# Side-chain swaps in a minibinder against amicyanin

The target is amicyanin from Rhodanobacter.

Target sequence: MKKTMTLPNIRRYGMSCMTACLWLLSATFSVQASTPTQGVDISKMAFRPGDMTVKPGTKVTWTNRDQIPHTVTSKDKGGVLTSQGLDTGDSYSYTFTQPGDYVYFCTVHPFMIGVVHVRK

Starting binder sequence: QFTQRYKDKDLEFEVEVDKDGKAKFKIKYKDESVEVELDITHPEKYFELNGKTFYVAMFRDPNDEKAFRLIVKDLGLKFSITKNKVERKQ

In silico complex, binder last:
């Protein structure tokens, strides 16, 4: 029974239209390189995650979700992590450019310890 | 070592920090008052005054300057306290 259903006329013009759409999609789909980012939540008296590995160039952002303040402070004197007190909802960011292991803690709660491993 | 004071409406407090880094908070809220001490091994305390929960904490500044918070969540009060100023935070 049937027939010839010619296929939709749109298919023939669709080839031209699909080519134009692919062109538009290709032309508009430009992926810009961006700085790699990673988040750490400070909640329930802990850094989450407390142990992370990132590549050089990664920006890490700590956000305090606890109702009391915390800090992100390098364990080594003179280290690169030097946040002020972070109240609820406050964030602190640092971009790691040098490979290494960066141990940090909260100065109010010294048992809260974290580490960022920076590896090529 | 330093002293900071604050007074507004029902709340009054004083923080004395001695040369050893020990901090004494004297806090009055309405008709009740308390004195609490903080040091590097006891850097935070909770207490109640007039049915409200108070929280005090001491930070170690990377530049070795003491900084403090006083928080009364139920009243929406948060203070940042340093040698140079007392600042109410939002």
């Amino acid at each position: 029974m049937k027939k010839t259903m010619t296929l939709p006329n749109i298919r023939r013009y669709g080839m031209s239209c699909m080519t134009a759409c692919l062109w538009l999609l290709s032309a508009t789909f430009s992926v810009q390189a961006s700085t790699p980012t990673q988040g750490v939540d400070i909640s329930k008296m802990a850094f989450r995650p407390g142990d992370m590995t990132v590549k050089p160039g990664t920006k890490v952002t700590w956000t305090n979700r606890d109702q009391i303040p915390h800090t992100v402070t390098s364990k080594d004197k003179g280290g690169v992590l030097t946040s002020q007190g972070l109240d609820t909802g406050d964030s602190y960011s640092y971009t790691f450019t040098q490979p290494g292991d960066y141990v940090y803690f909260c100065t109010v709660h010294p048992f809260m310890i974290g580490v960022v491993h920076v590896r090529k | 070592q330093f002293t900071q004071r604050y007074k507004d409406k029902d709340l009054e407090f004083e923080v004395e920090v001695d040369k050893d880094g020990k901090a004494k908070f004297k806090i009055k809220y309405k008709d009740e008052s308390v004195e609490v001490e903080l040091d590097i091994t006891h850097p935070e305390k909770y207490f109640e005054l007039n049915g409200k929960t108070f929280y005090v904490a001491m930070f170690r500044d990377p530049n070795d300057e003491k900084a403090f918070r006083l928080i009364v969540k139920d009243l929406g009060l948060k203070f940042s306290i340093t040698k140079n100023k007392v600042e109410r935070k939002q």

Every structure and outcome here is a computed prediction, not a laboratory measurement.

## Step 1: E44P

Introduce E44P and the prediction is a steep decline in binding. The binder's E44, in strand 5, lies against target V108 and hydrogen-bonds to target H109, whereas the variant cannot be placed reliably. Proline cannot make that side-chain bond and may also distort the strand.

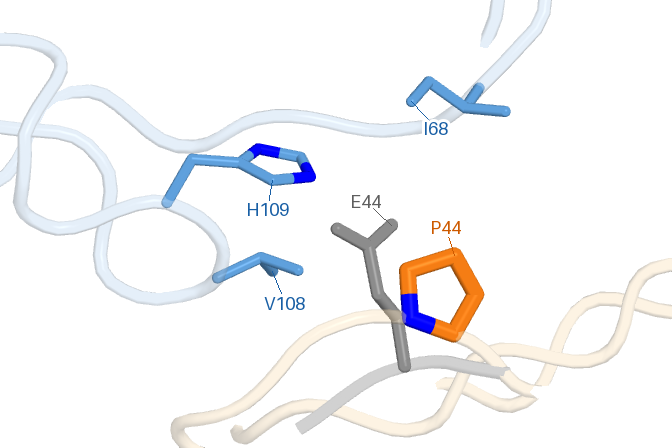
E44P on the earlier pose near target I68, V108 and H109, with the old side chain gray, the new one orange and target residues blue. These views use one predicted model apiece and draw its polar contacts as dashes; the text goes by what most predictions agree on, which may be fewer bonds.

## Step 2: R60L+P62E+K78I

Introduced into the best design so far, still the starting one, R60L+P62E+K78I produces a predicted loss in binding. Beforehand, binder R60 in strand 6 grazes target T107, loop residue P62 rests on target T82, and K78 in strand 8 meets target D87. Afterwards the pose is uncertain. Removing positive charge beside an aspartate may hurt, but the swaps cannot be separated.

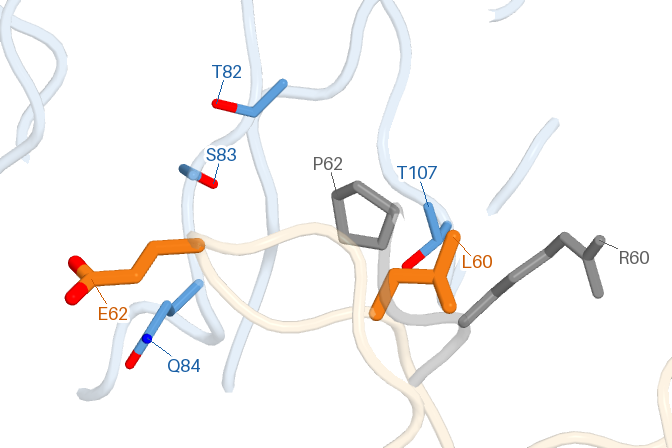
P62E and R60L on the earlier pose, with target T82, S83, Q84 and T107.

## Step 3: R60M

With R60M, the binder is predicted to grip the target about the same. Methionine brushes target T107 as arginine does, although binder K78 loses touch with target D87. The charge at 60 appears dispensable in this pose, and the starting design stays.

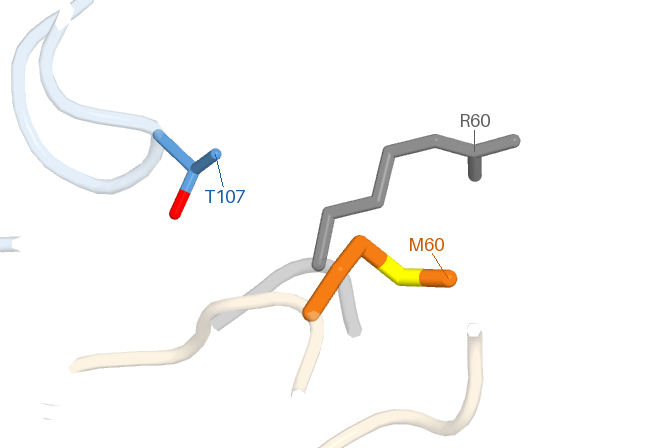
R60M beside target T107.

## Step 4: Y55I+F59L+P62S

In the modelled complex, Y55I+F59L+P62S sharply reduces affinity. In the binder's strand 6, Y55 covers target I68 and P69, while F59 spans target P69, T71, G85 and V108. Both rings go, along with the proline beside target T82, and no dependable pose remains. Lost nonpolar surface is a plausible cause.

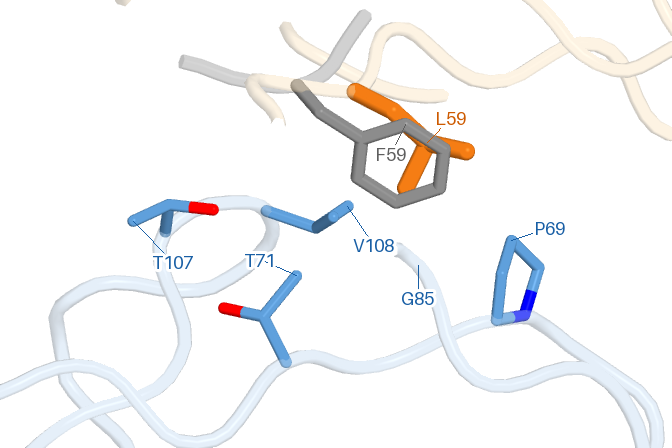
F59L among target P69, T71, G85, T107 and V108.

## Step 5: Y55N+M58F+F59R

Should Y55N+M58F+F59R be adopted, the target is expected to be held far more weakly. The same binder rings give way to polar side chains, and strand 6 gains bulk at M58, which only skims target V108. No convincing complex emerges, perhaps because asparagine and arginine suit this largely nonpolar patch poorly.

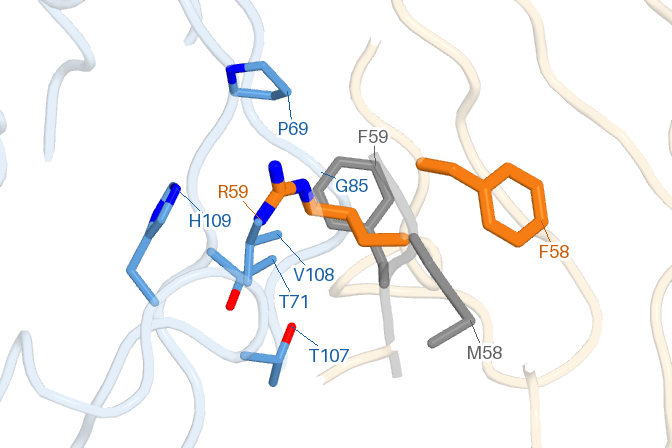
F59R and M58F on the earlier pose, with target P69, T71, G85, T107, V108 and H109.

## Step 6: E44V

If the binder takes on E44V, its predicted engagement with the target is impaired. Valine favors strands but cannot hydrogen-bond to target H109, and the pose becomes uncertain. This suggests that proline's problem was more than backbone geometry.

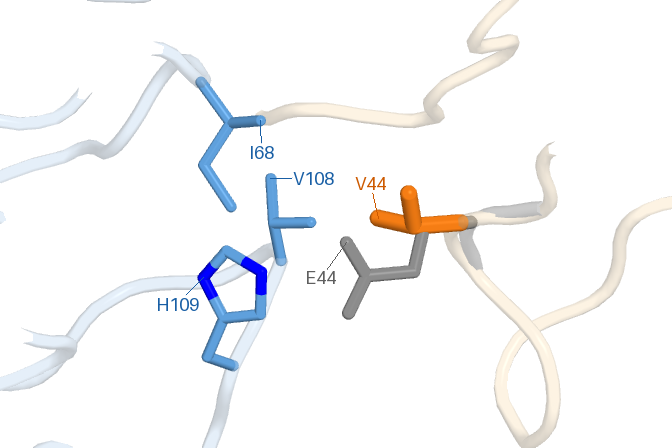
E44V on the earlier pose, near target I68, V108 and H109.

## Step 7: F59I

Introduce F59I and the prediction is an improvement in binding. Of the target residues under the ring, isoleucine keeps P69 but gives up T71, G85 and V108, and binder K78 leaves target D87. These thinner contacts do not explain the gain. F59I is carried forward.

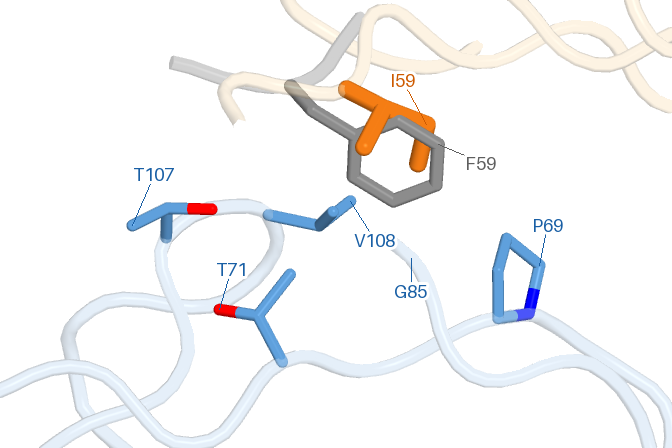
F59I with target P69, T71, G85, T107 and V108.

## Step 8: Q4E+P62A+R88E

Introduced into the best design so far, Q4E+P62A+R88E produces a large predicted loss in binding. Binder Q4 and R88, in strands 1 and 9, have no lasting target contact, P62 sits against target T82, and the variant has no trustworthy pose. Added negative charge could matter, but the contacts do not settle the cause.

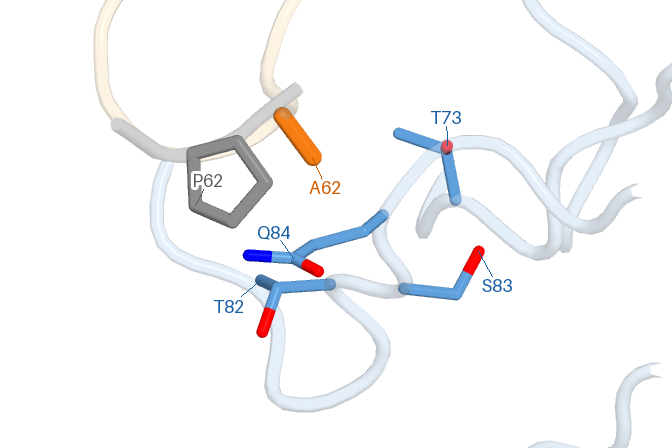
P62A on the earlier pose, near target T73, T82, S83 and Q84.

## Step 9: E44A

With E44A, the modelled binder grips the target worse. The hydrogen bond to target H109 disappears, and alanine only grazes target T71, T107 and V108. The binder shifts: its P43 reaches target Q84, and its Y46 and Y55 reach V108, while its I59 and R69 leave target P69 and its P62 leaves T82. The glutamate probably helps hold the binder in register.

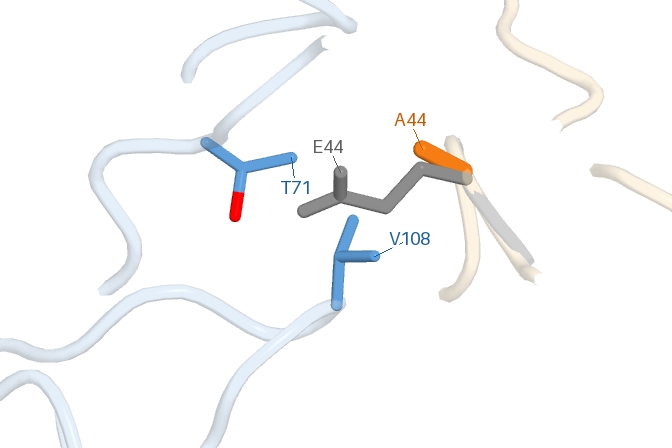
E44A near target T71 and V108, with the old binder laid onto the new pose.

## Step 10: P43N+N50D+P62A

In the modelled complex, P43N+N50D+P62A enhances affinity. All are in binder loops. Where P43 only brushed target V108, asparagine hydrogen-bonds to that residue's backbone, something proline cannot do. Position 50 stays clear of the target, A62 keeps the contact with target T82, and binder I59 now reaches V108. The new bond is a plausible contributor, though no swap is isolated. All three are kept.

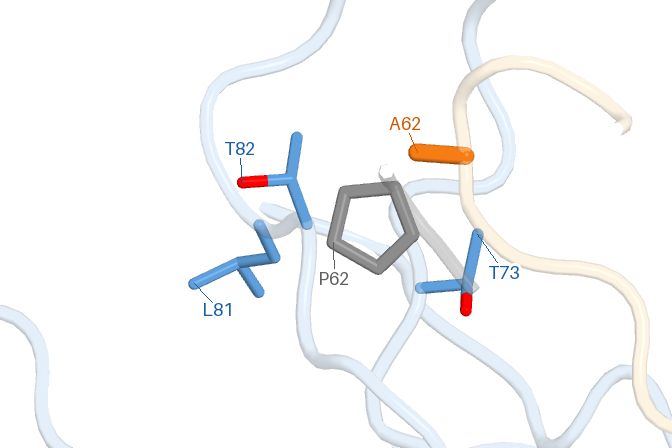
P62A near target T73, L81 and T82, with the old binder laid onto the new pose.

## Step 11: I59F

Should I59F be adopted, the target is expected to be held more tightly. Isoleucine touches target P69, G85 and V108, while the restored ring covers T71, G85, T107 and V108. Binder D61, in strand 6, now meets target Q84 and hydrogen-bonds to the G85 backbone, and binder A62 moves from T82 to Q84. Since the opposite swap was favored in step 7, the preference at 59 seems to depend on the loop changes made in between. This becomes the best design so far.

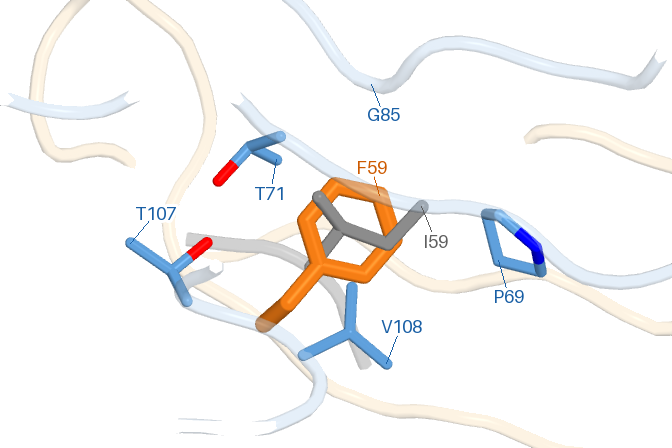
I59F among target P69, T71, G85, T107 and V108.

## Step 12: E44S+D61N+A62R

If the binder takes on E44S+D61N+A62R, its predicted engagement is severely impaired. Binder N61 preserves the aspartate's contacts, and R62 stays against target Q84 while adding hydrogen bonds to the T82 and S83 backbones. However, S44 loses target H109, binder Y55 leaves target P69, and binder R69, in strand 7, loses its bond to the G85 backbone. Losing the H109 bond fits the earlier declines at 44, though the other swaps may contribute.

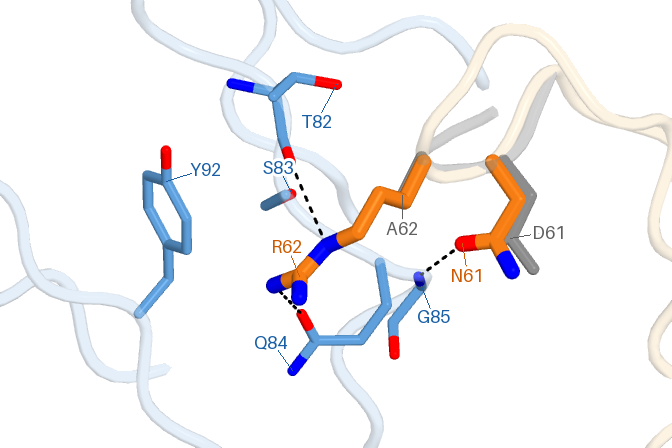
A62R and D61N with target T82, S83, Q84, G85 and Y92.

## Step 13: E44D

Introduce E44D and the prediction is no real shift in binding. Aspartate keeps the bond to target H109, and both it and binder N43 lie against target V108. Meanwhile binder D61 leaves target Q84, and binder D61 and R69 lose their bonds to G85. A carboxylate able to reach H109 seems to be what this position needs. E44 is retained.

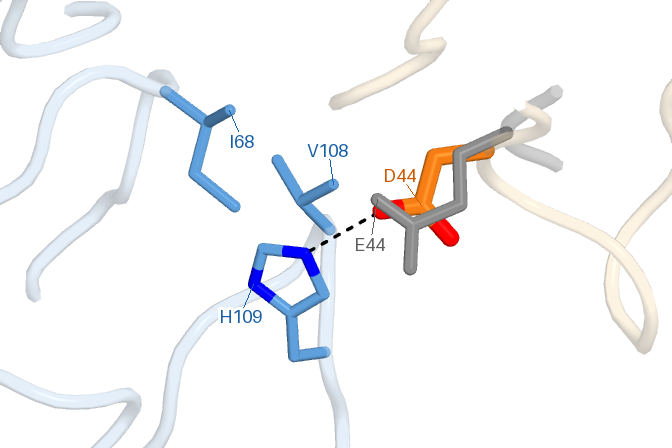
E44D near target I68, V108 and H109.

## Step 14: K89Y

Introduced into the best design so far, K89Y produces a predicted loss in binding. The lysine, in a loop near the binder's C-terminus, only skims target D87, whereas tyrosine presses against it and forms a hydrogen bond. Yet binder K78 loses D87, and binder R69 loses its bond to target G85. The new contact may come at the expense of existing ones, and it removes positive charge near an acid.

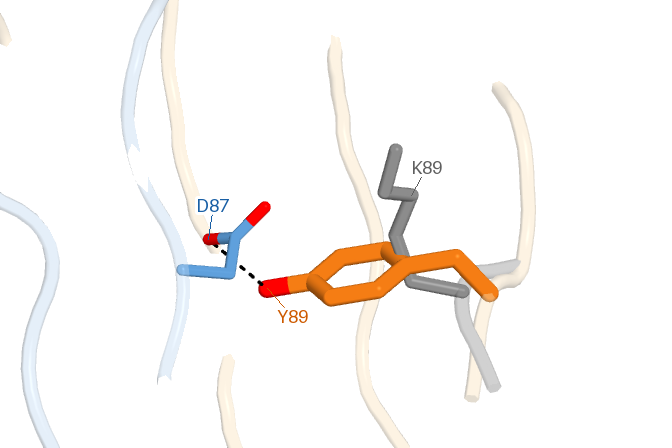
K89Y beside target D87.

## Step 15: R60S

With R60S, the binder is predicted to grip the target far worse. By now binder R60 both lies along target T107 and bonds to it through its backbone. Serine keeps the bond but loses the packing. Binder D61 also leaves target Q84 and G85, and binder K78 leaves D87, although binder N43 settles against V108. Length may matter more than charge here, given that methionine was tolerated, albeit in an earlier design.

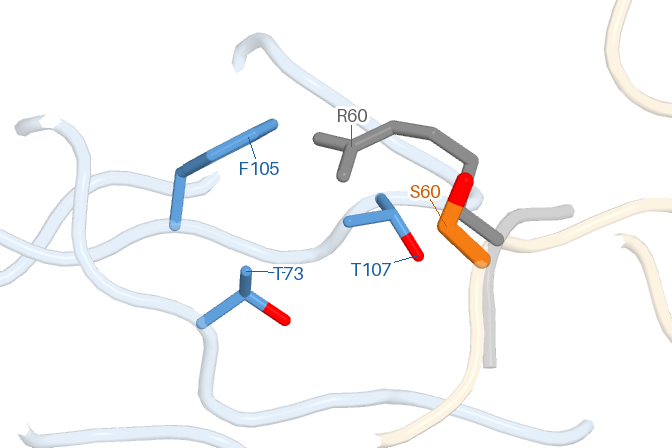
R60S near target T73, F105 and T107.

## Step 16: Y55I+F59Y+K78M

In the modelled complex, Y55I+F59Y+K78M greatly reduces affinity. The binder loses its ring over target I68 and P69, adds a hydroxyl to the ring between T71, G85, T107 and V108, and drops its charge at 78, next to D87. The resulting pose is unreliable, and any of these swaps could be responsible.

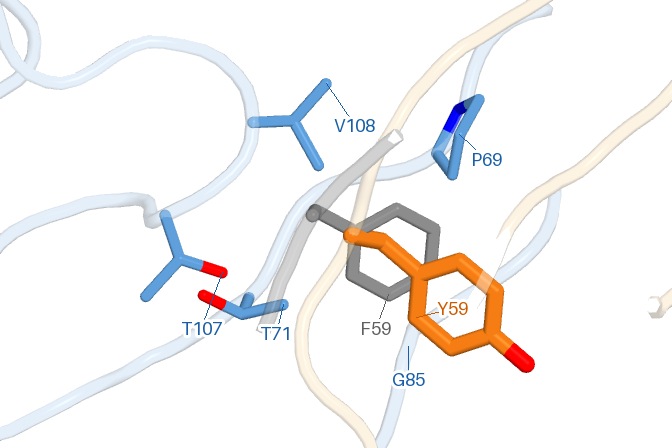
F59Y on the earlier pose, with target P69, T71, G85, T107 and V108.

## Step 17: Y55W

Should Y55W be adopted, the target is expected to be held much more weakly. Tryptophan still covers target I68 and P69 and extends to V108, but binder E44 loses its bond to H109, and binder D61 leaves Q84 and G85. The larger ring probably nudges the binder away from its polar partners.

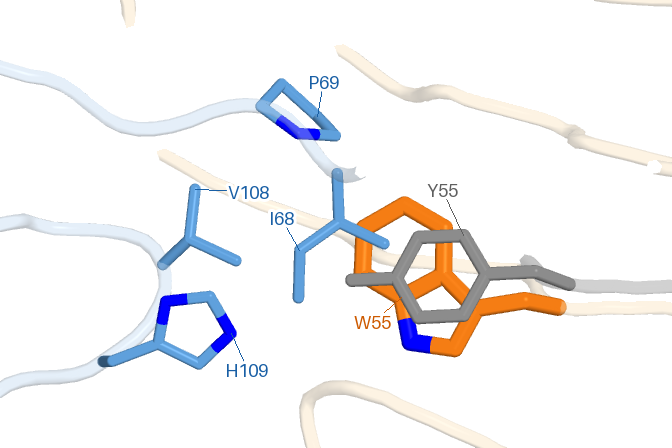
Y55W with target I68, P69, V108 and H109.

## The resulting design: P43N+N50D+P62A

The best design overall is that of step 11, with F59 restored. It has a confidently modelled interface and is predicted to bind far better than the starting design.

Final binder sequence: QFTQRYKDKDLEFEVEVDKDGKAKFKIKYKDESVEVELDITHNEKYFELDGKTFYVAMFRDANDEKAFRLIVKDLGLKFSITKNKVERKQ

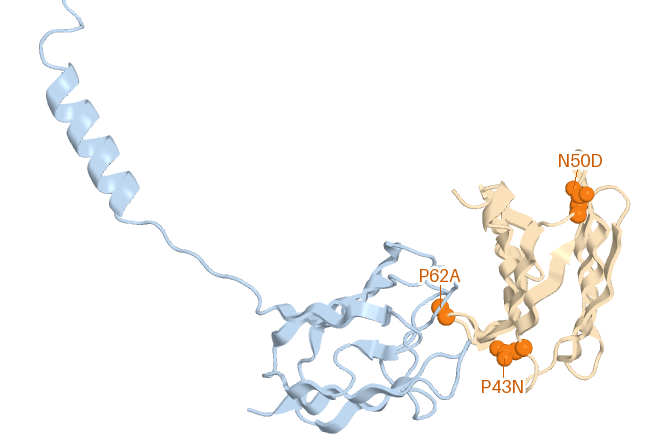
The whole final complex, with the target pale blue, the binder pale orange and side chains that differ from the start as orange spheres.

The predictions favor a binder that lays strand 6 across the target's loops and secures it with polar contacts on either side. At binder position 55 they favor tyrosine over target I68 and P69. Position 59 suits a hydrophobic side chain near T71, G85, T107 and V108, with phenylalanine preferred once the loop swaps are present. Position 60 appears to need a long side chain along T107.

The clearest polar preference is for glutamate or aspartate at binder position 44, bonded to target H109. The favored design also has N43 bonded to the V108 backbone, D61 bonded to the G85 backbone, and a small A62 beside Q84. Its R69 touches P69, bonds to G85 and forms a salt bridge with D87, which K78 also meets. None of these latter binder residues is tested alone, so their individual worth is less certain.

The predictions disfavor removing the acid at 44, shortening 60 to serine, enlarging 55 to tryptophan or placing tyrosine at 89. An added contact is a poor trade when it appears to displace those already holding the pose.